# Designing a minibinder against a bacterial acyl-CoA thioesterase

The target is a bacterial acyl-CoA thioesterase, an enzyme that hydrolyzes acyl-CoA thioesters. The site combines an exposed strand edge, a neighboring helix and several loops.

Target sequence: MSTLGEHPSRASVRLERRIEWADTDASGHWHNTAALRLVEWAERILLDRLGLLEDSYGRMPRVHITVDFRLPLRFNELAEIVLEVAEVGRTSVTYRADISRSSEICAQLRFVAVLRDEHGRPTKWSDETRRLLMTAGPQPPALLDA

Starting binder, 77 residues: GLLAVITIVFSAPNAYSAFEAVDSLVQKLFYDKGYSVRVEMDFDEYLKNEDDPDGVFDEDVDVDVTVKVYVFDRDDN

Modelled complex:
């Protein structure tokens, strides 16, 4: 089951997305790359809400990704995505995410990114950024019809 | 239960390229065969190095990716 919410003070965000034809193969079945795209949209929203997007954009390559595909998603279903910060290392952040339909988990993700400076080298989180990731809690959601 | 693990090592410029490379396999296993599927990707060790100042990210350079595709019976989800 889900491991989200274990540390409720962690920065997090929730969004809704209708599965579109562009997310699916010809049979209306969701592509595995669509899962990554959705959680990266959630990450972008989270970072923007924390005021971190401009300083982090393009500077957080992924070093690890795990996706568990549990239940199918199809064209026109309403997906809910919840993304949270699970761990913050010295230069890294670990996210966990659930993608759900009608309260059933369809995919679960964990991914690790490392912050790089302008020269491509790992760089430490500032104390303020670390505090935001660790303690800013749930951010305003991005829901359909909201 | 776990039925199989498929390990693939190749070069890719980013996570999307790596996911695209295994998309048809994952689609077949998950939708056609009805398994639960885990895709696990680890990118070159130098990208993971928090403490190594020589671990430089260069978006123009492909990195070695280890992809593991784990196959489970659907009933185990």

The binder's second strand pairs with the target strand running from Val63 to Phe69. Its first helix lies near target Trp30, His31 and Asn32, while its second helix and the following loop reach toward target Arg90 and Arg116.

All structures and outcomes here come from computer prediction, and no binding has been measured. Each step mutates the running best, initially the starting binder. Mutations are always in the binder, and target residues are identified as such.

## Step 1

What follows from Ala15 to Ile, Tyr31 to Leu, Val37 to Ala and Asn49 to Pro? Tyr31 rests against target His29, Trp30 and Pro72 and hydrogen-bonds to the target backbone at Trp30 and Leu73. Val37 pairs with target Phe69, while the other two make little contact.

Predicted affinity decreases sharply. Ile15 gains contact and Ala37 keeps the pairing, but Leu31 cannot replace the tyrosine's hydrogen bonds. Proline may also strain the second helix.

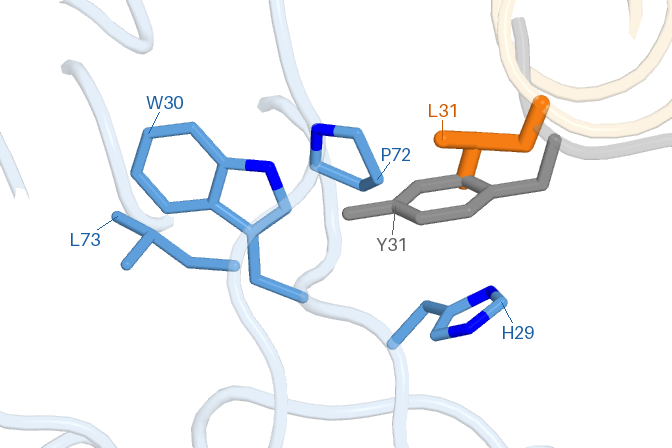
Tyr31 to Leu beside target His29, Trp30, Pro72 and Leu73, with the old side chain gray, the new one orange and target residues blue. Dashes in these pictures mark polar contacts in a single prediction; a bond that most other predictions lack is treated as absent in the text.

## Step 2

How does the binder fare with Tyr16 to Pro, Glu20 to Pro, Phe30 to Tyr and Phe57 to Leu? Tyr16 meets target Leu36, Arg37 and Glu40, and Glu20 grazes target Thr33. Phe30 covers target Phe69 through Pro72, and Phe57 touches target Pro61, Arg116 and Gly120.

It is predicted to bind far worse. Tyr30 adds a hydrogen bond, but positions 16 and 57 lose most of their contact. Proline lacks a backbone NH, so two of them probably destabilize the first helix.

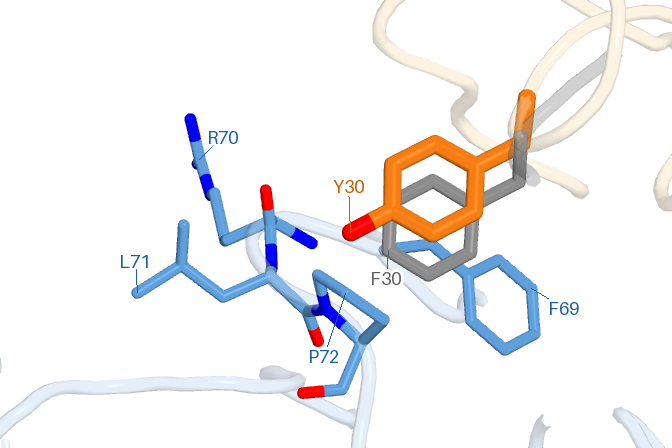
Phe30 to Tyr beside target Phe69, Arg70, Leu71 and Pro72.

## Step 3

What about Asp23 to Leu, Val26 to Ala, Asn49 to Ser and Glu50 to Asp? Asp23 hydrogen-bonds to target His31 and Asn32, and Val26 touches target Asn32 and Phe69. Asn49 grazes target Pro122, and Glu50 bonds to target Arg90, Thr91 and Ser92.

This set comes out behind in the prediction. Leu23 forms no hydrogen bonds, Ala26 loses target Phe69, and Asp50 bonds only to target Ser92. These losses plausibly outweigh Ser49's new contact with target Val114.

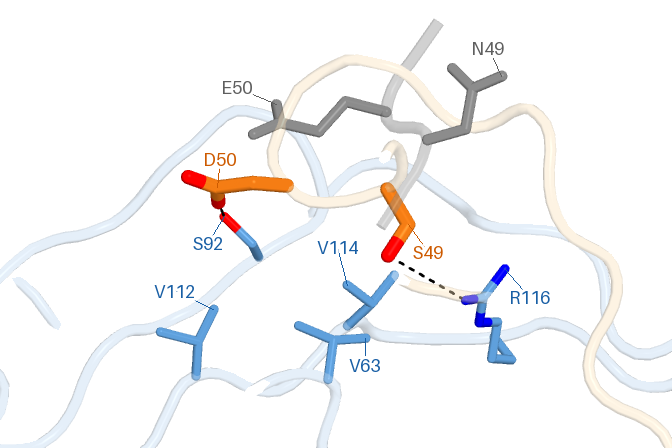
Glu50 to Asp and Asn49 to Ser near target Val63, Ser92 and Val114, with the old binder laid onto the new pose.

## Step 4

Do Ala15 to Gly, Tyr31 to Gln, Arg38 to Gln and Phe43 to Tyr help or hurt? Ala15 brushes target Leu36 and Ile65, and Tyr31 spans target His29 and Pro72. Arg38 forms a salt bridge with target Asp68, and Phe43 pairs with and leans on target Val63.

They are expected to hurt. Tyr43 keeps its contacts, but Gly15 has none, Gln31 loses target Pro72 and Leu73, and Gln38 reduces the salt bridge to a hydrogen bond. Any of these could contribute.

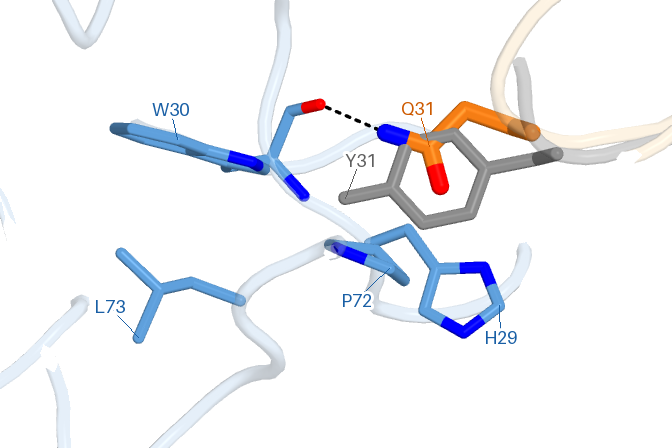
Tyr31 to Gln beside target His29, Trp30, Pro72 and Leu73.

## Step 5

What happens with Asp23 to Glu and Leu47 to Glu? Asp23 bonds to target His31 and Asn32, while Leu47 touches target Val63 and bonds through its backbone to target Arg116.

Predicted affinity stays about level, and the running best stands. Glu23 keeps the bond to target His31, and Glu47 has no steady contact. This suggests that an acid of either length suits position 23 and that Leu47's contacts are dispensable here.

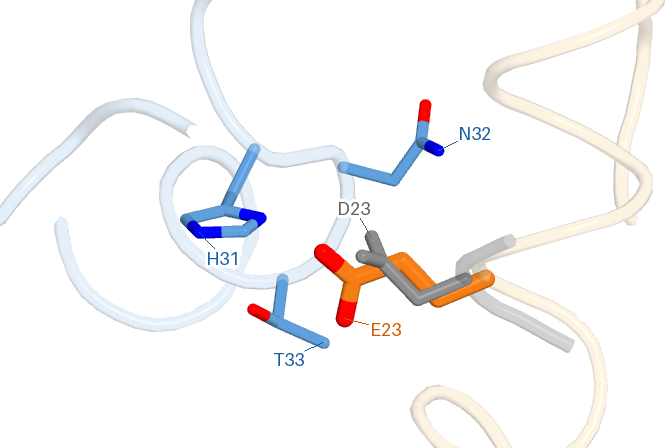
Asp23 to Glu beside target His31, Asn32 and Thr33.

## Step 6

How do Glu20 to Gln and Gln27 to His compare? Glu20 only skims target Thr33, and Gln27 hydrogen-bonds to target Asp25 and the backbone of target Trp30.

The prediction is essentially unchanged, and neither mutation is kept. Gln20 remains peripheral. His27 loses the backbone bond but still bonds to target Asp25, which may be enough.

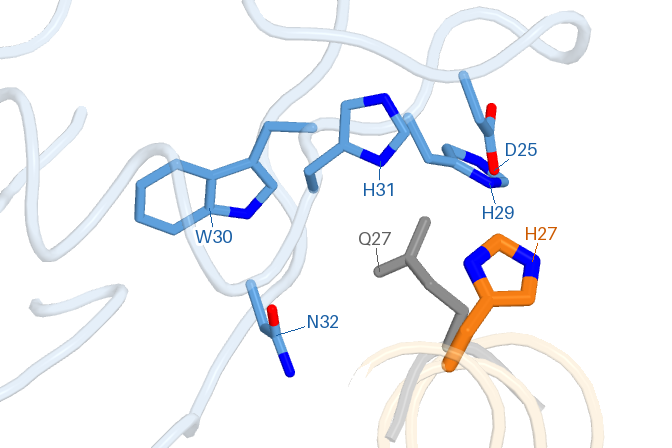
Gln27 to His near target Asp25, His29 and Trp30.

## Step 7

What is the effect of Val22 to Ala, Val39 to Phe, Tyr46 to Leu and Glu50 to Gln? Val22 and Tyr46 lightly touch target Asn32 and Arg116, respectively. Val39 pairs with target Val67 and contacts target Phe69, and Glu50 bonds to target Arg90, Thr91 and Ser92.

The combination is predicted to diminish binding greatly. Leu46 reaches target Val63, but Gln50 bonds only to target Thr91 and Ala22 loses contact. Phe39 finds no new partner, and its bulk may displace the first helix, where Phe19 loses target Ile65 and Val67.

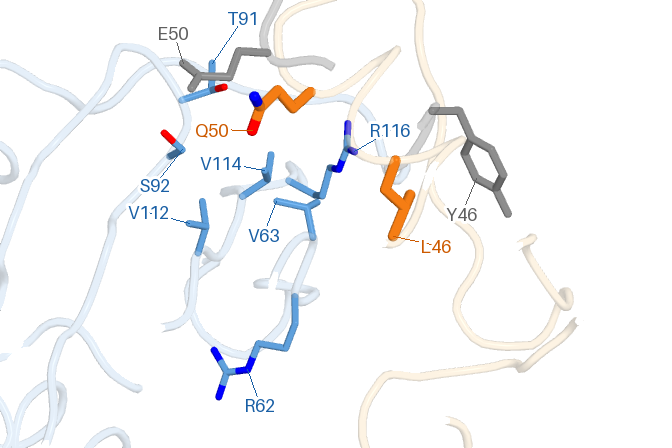
Glu50 to Gln and Tyr46 to Leu near target Val63, Thr91, Ser92 and Val114.

## Step 8

Where do Phe43 to Trp, Val56 to Leu, Phe57 to Tyr and Asn77 to Asp leave the design? Phe43 sits against target Val63, and Val56 against target Gly120. Phe57 touches target Pro61 and Arg116 and pairs with target Gly120, while Asn77 grazes target Arg70 and Leu71.

It falls behind in the prediction. Trp43 keeps its contacts, Leu56 and Asp77 lose theirs, and Tyr57 shifts to target Gly120 and Arg121 without the backbone pairing. The binder's loop may fit poorly with larger side chains.

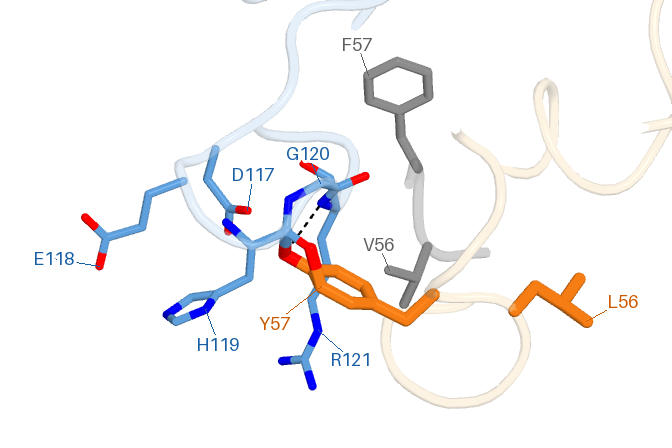
Phe57 to Tyr and Val56 to Leu near target His119, Gly120 and Arg121, with the old binder laid onto the new pose.

## Step 9

What comes of Pro13 to Lys, Tyr16 to Leu, Phe30 to Asn and Glu50 to Ala? Pro13 has no steady contact, and Tyr16 bonds to target Glu40. Phe30 covers target Phe69 through Pro72, and Glu50 bonds to target Arg90, Thr91 and Ser92.

Predicted affinity increases, and all four mutations enter the running best. Asn30 hydrogen-bonds to the backbone of target Phe69 and Arg70, plausibly satisfying exposed polar groups. Leu16 contacts target Thr33, Leu36 and Arg37, Ala50 keeps the backbone bond to target Thr91, and Lys13 stays clear. No single mutation can take the credit.

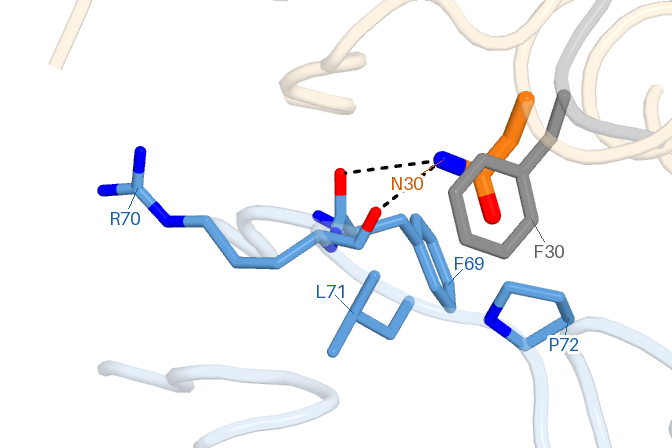
Phe30 to Asn beside target Phe69, Arg70, Leu71 and Pro72.

## Step 10

How does the new running best respond to Asp23 to Leu, Val26 to Gln, Tyr31 to Lys and Ala50 to Phe? Asp23 bonds to target His31 and Asn32, and Val26 touches target Asn32 and Phe69. Tyr31 meets target His29 and Pro72, and Ala50 bonds to target Thr91.

The variant is predicted to bind much worse. This is despite Lys31's salt bridge with target Asp25 and Phe50's contacts with target Val63, Val112 and Val114. Leu23 gives up the hydrogen bonds, Gln26 loses target Asn32 and Lys31 loses target Pro72, so a poorly seated first helix is a likely cause.

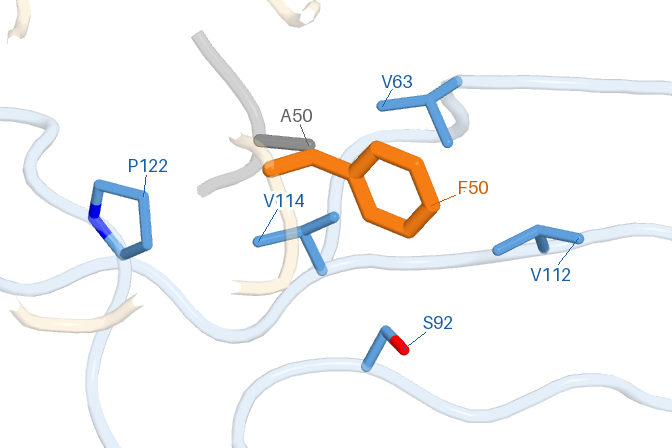
Ala50 to Phe near target Val63, Ser92, Val112 and Val114.

## Step 11

What do Leu16 to Tyr and Leu47 to Phe do? Leu16 lies against target Thr33, Leu36 and Arg37, and Leu47 against target Val63.

The pair is predicted to diminish binding. Tyr16 adds hydrogen bonds to target Arg37 and Glu40, and Phe47 still touches target Val63, so their own contacts do not explain the result. Elsewhere, Glu59 loses its salt bridge with target Arg116, which may matter.

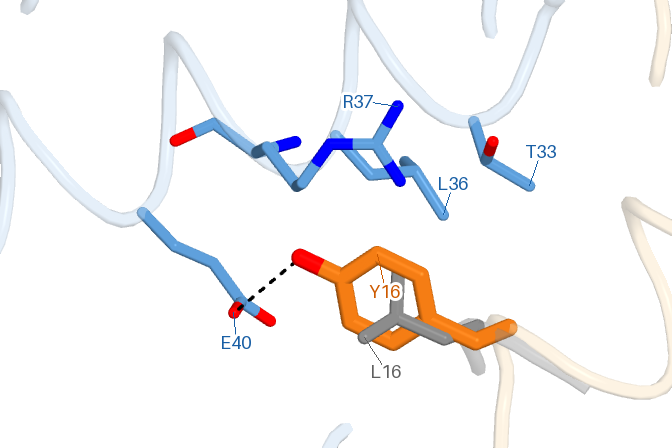
Leu16 to Tyr beside target Thr33, Leu36, Arg37 and Glu40.

## Step 12

How do Val39 to Phe, Met41 to Trp, Tyr46 to Met and Asn49 to Ile turn out? Val39 and Met41 pair with target Val67 and Ile65, respectively. Tyr46 now contacts target Pro61 and Val63, and Asn49 skims target Pro122.

Predicted affinity decreases. All four positions keep their contacts, and Trp41 adds side-chain contact with target Ile65 and Val67. However, Ala50 loses its bond to target Thr91 and Phe57 leaves target Val63, perhaps because the bulkier strand shifts the binder.

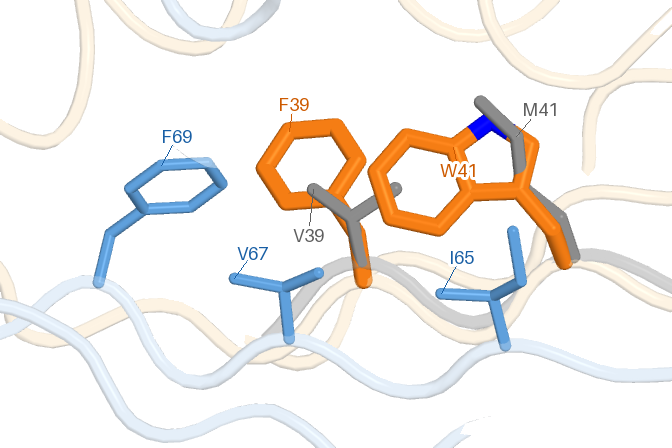
Val39 to Phe and Met41 to Trp beside target Ile65, Val67 and Phe69.

## Step 13

What results from Tyr46 to Val and Glu59 to Thr? Tyr46 touches target Pro61 and Val63, and Glu59 forms a salt bridge with target Arg116.

These mutations are expected to hurt. Val46 keeps its partners, but the short, neutral Thr59 cannot form the salt bridge. Val56 and Phe57 also lose contacts, suggesting a looser loop.

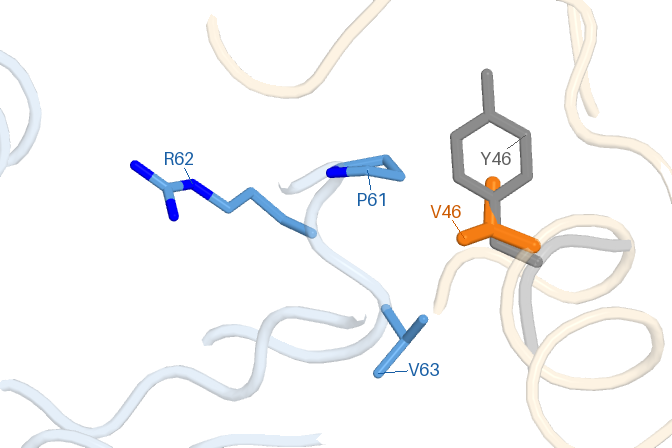
Tyr46 to Val beside target Pro61, Arg62 and Val63.

## Step 14

What about Asp23 to Leu with Met41 to Ile? Asp23 hydrogen-bonds to target His31 and Asn32, and Met41 pairs with target Ile65.

The design is predicted to bind worse. Ile41 preserves the pairing, but Leu23 merely touches target Asn32, and Phe19 loses target Leu36 and Ile65. As in steps 3 and 10, leucine seems a poor match for this polar patch, though it never appears alone.

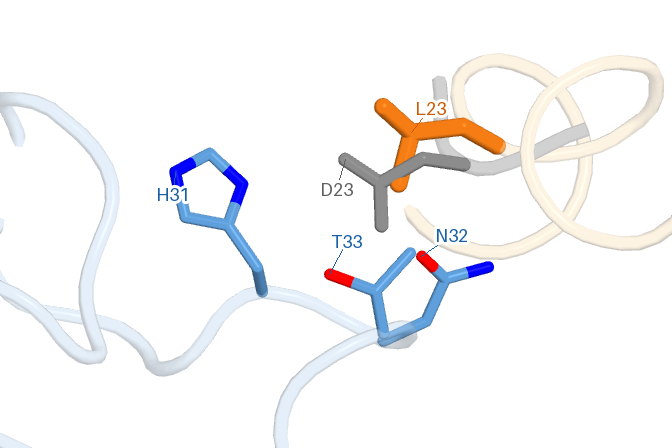
Asp23 to Leu beside target His31, Asn32 and Thr33.

## Step 15

Which way do Asn30 to Pro and Phe43 to Leu move the prediction? Asn30 bonds to the backbone of target Phe69 and Arg70, and Phe43 pairs with and rests against target Val63.

The variant comes out behind. Leu43 retains both interactions, whereas Pro30 has no steady contact. The lost hydrogen bonds and a proline within the helix are the likelier causes.

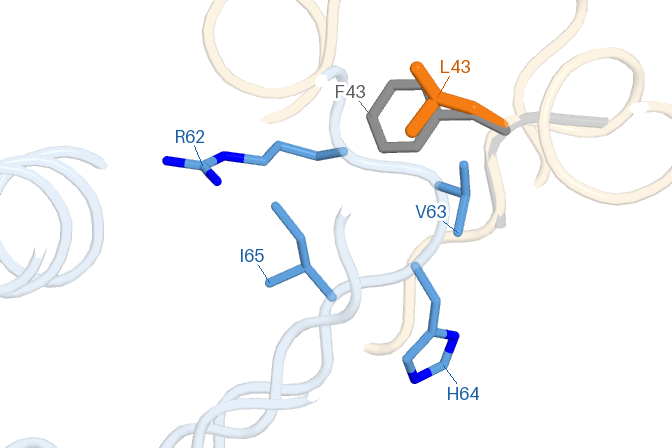
Phe43 to Leu near target Arg62, Val63, His64 and Ile65.

## Step 16

What happens with Glu20 to Thr and Gly55 to Tyr? Glu20 now rests against target Thr33, and Gly55 grazes target Gly120, Arg121 and Pro122.

The pair is predicted to boost binding, and both mutations join the running best. Neither new side chain makes more than light contact, so the effect may be indirect. Ala15 gains target Ile65, Phe19 gains target Phe69 and Val56 gains target Arg121, although some other contacts disappear. Replacing glycine might also stiffen the loop.

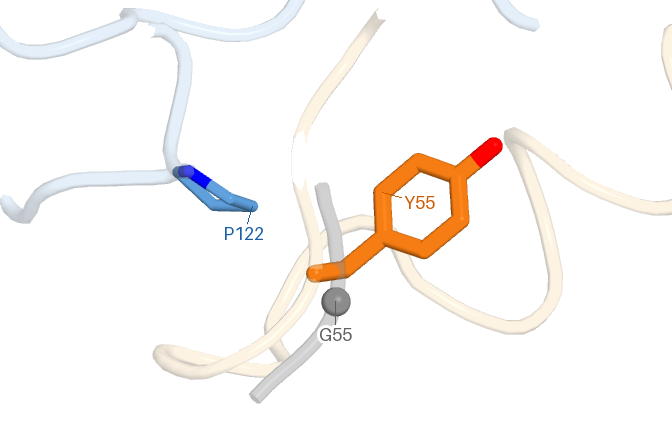
Gly55 to Tyr beside target Pro122.

## Step 17

How do Leu16 to Tyr, Asn30 to Phe, Ala50 to Tyr and Asp52 to Asn fare? Leu16 touches target Thr33 and Arg37, and Asn30 bonds to target Phe69 and Arg70. Ala50 bonds to target Thr91, and Asp52 brushes target Pro122.

Predicted affinity hardly moves, and the running best stands. Tyr16 bonds to target Arg37, Tyr50 reaches target Ser92 and Val114, and Asn52 stays peripheral. Phe30 trades hydrogen bonds for broader contact, so either chemistry may serve there.

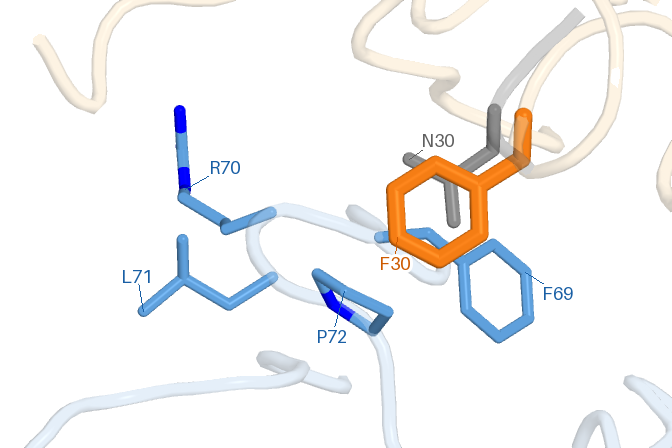
Asn30 to Phe beside target Phe69, Arg70, Leu71 and Pro72.

## What the target wants from a binder

The overall best comes from step 16 and carries Pro13 to Lys, Tyr16 to Leu, Glu20 to Thr, Phe30 to Asn, Glu50 to Ala and Gly55 to Tyr. It is predicted to bind far better than the starting binder, with a confidently modelled interface.

Final sequence: GLLAVITIVFSAKNALSAFTAVDSLVQKLNYDKGYSVRVEMDFDEYLKNADDPDYVFDEDVDVDVTVKVYVFDRDDN

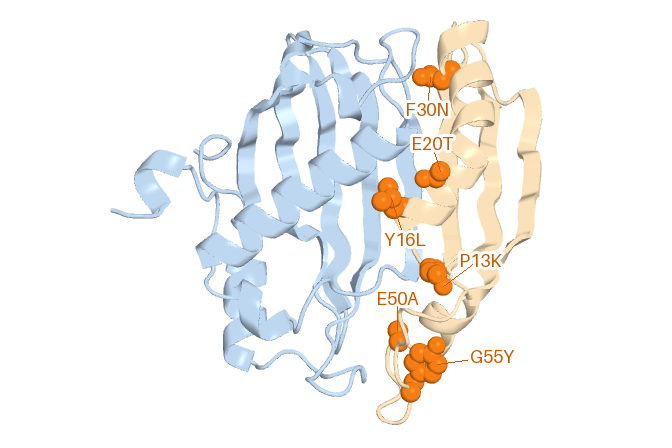
The final complex, with the target pale blue, the binder pale orange and side chains that differ from the start shown as orange spheres.

Because mutations come in groups, preferences at single positions are inferences. The predictions favor a strand whose backbone at Val37, Val39, Met41 and Phe43 pairs with the target's edge, with Arg38 opposite target Asp68. On the first helix, they favor hydrophobic contact from Phe19 and Val26, an acid at 23 for target His31, and a hydrogen-bond donor at 27 for target Asp25. Tyr31 suits target His29 and Pro72, while position 30 accepts asparagine or phenylalanine. At the other end, the favored design has Tyr46 against target Val63, Phe57 against target Pro61 and Val114, and salt bridges from Asp51 and Glu59 to target Arg90 and Arg116.

The predictions disfavor designs with prolines in the helices, leucine at 23, replacements for Tyr31 or Phe57, or larger aromatic side chains at 39, 41 and 43.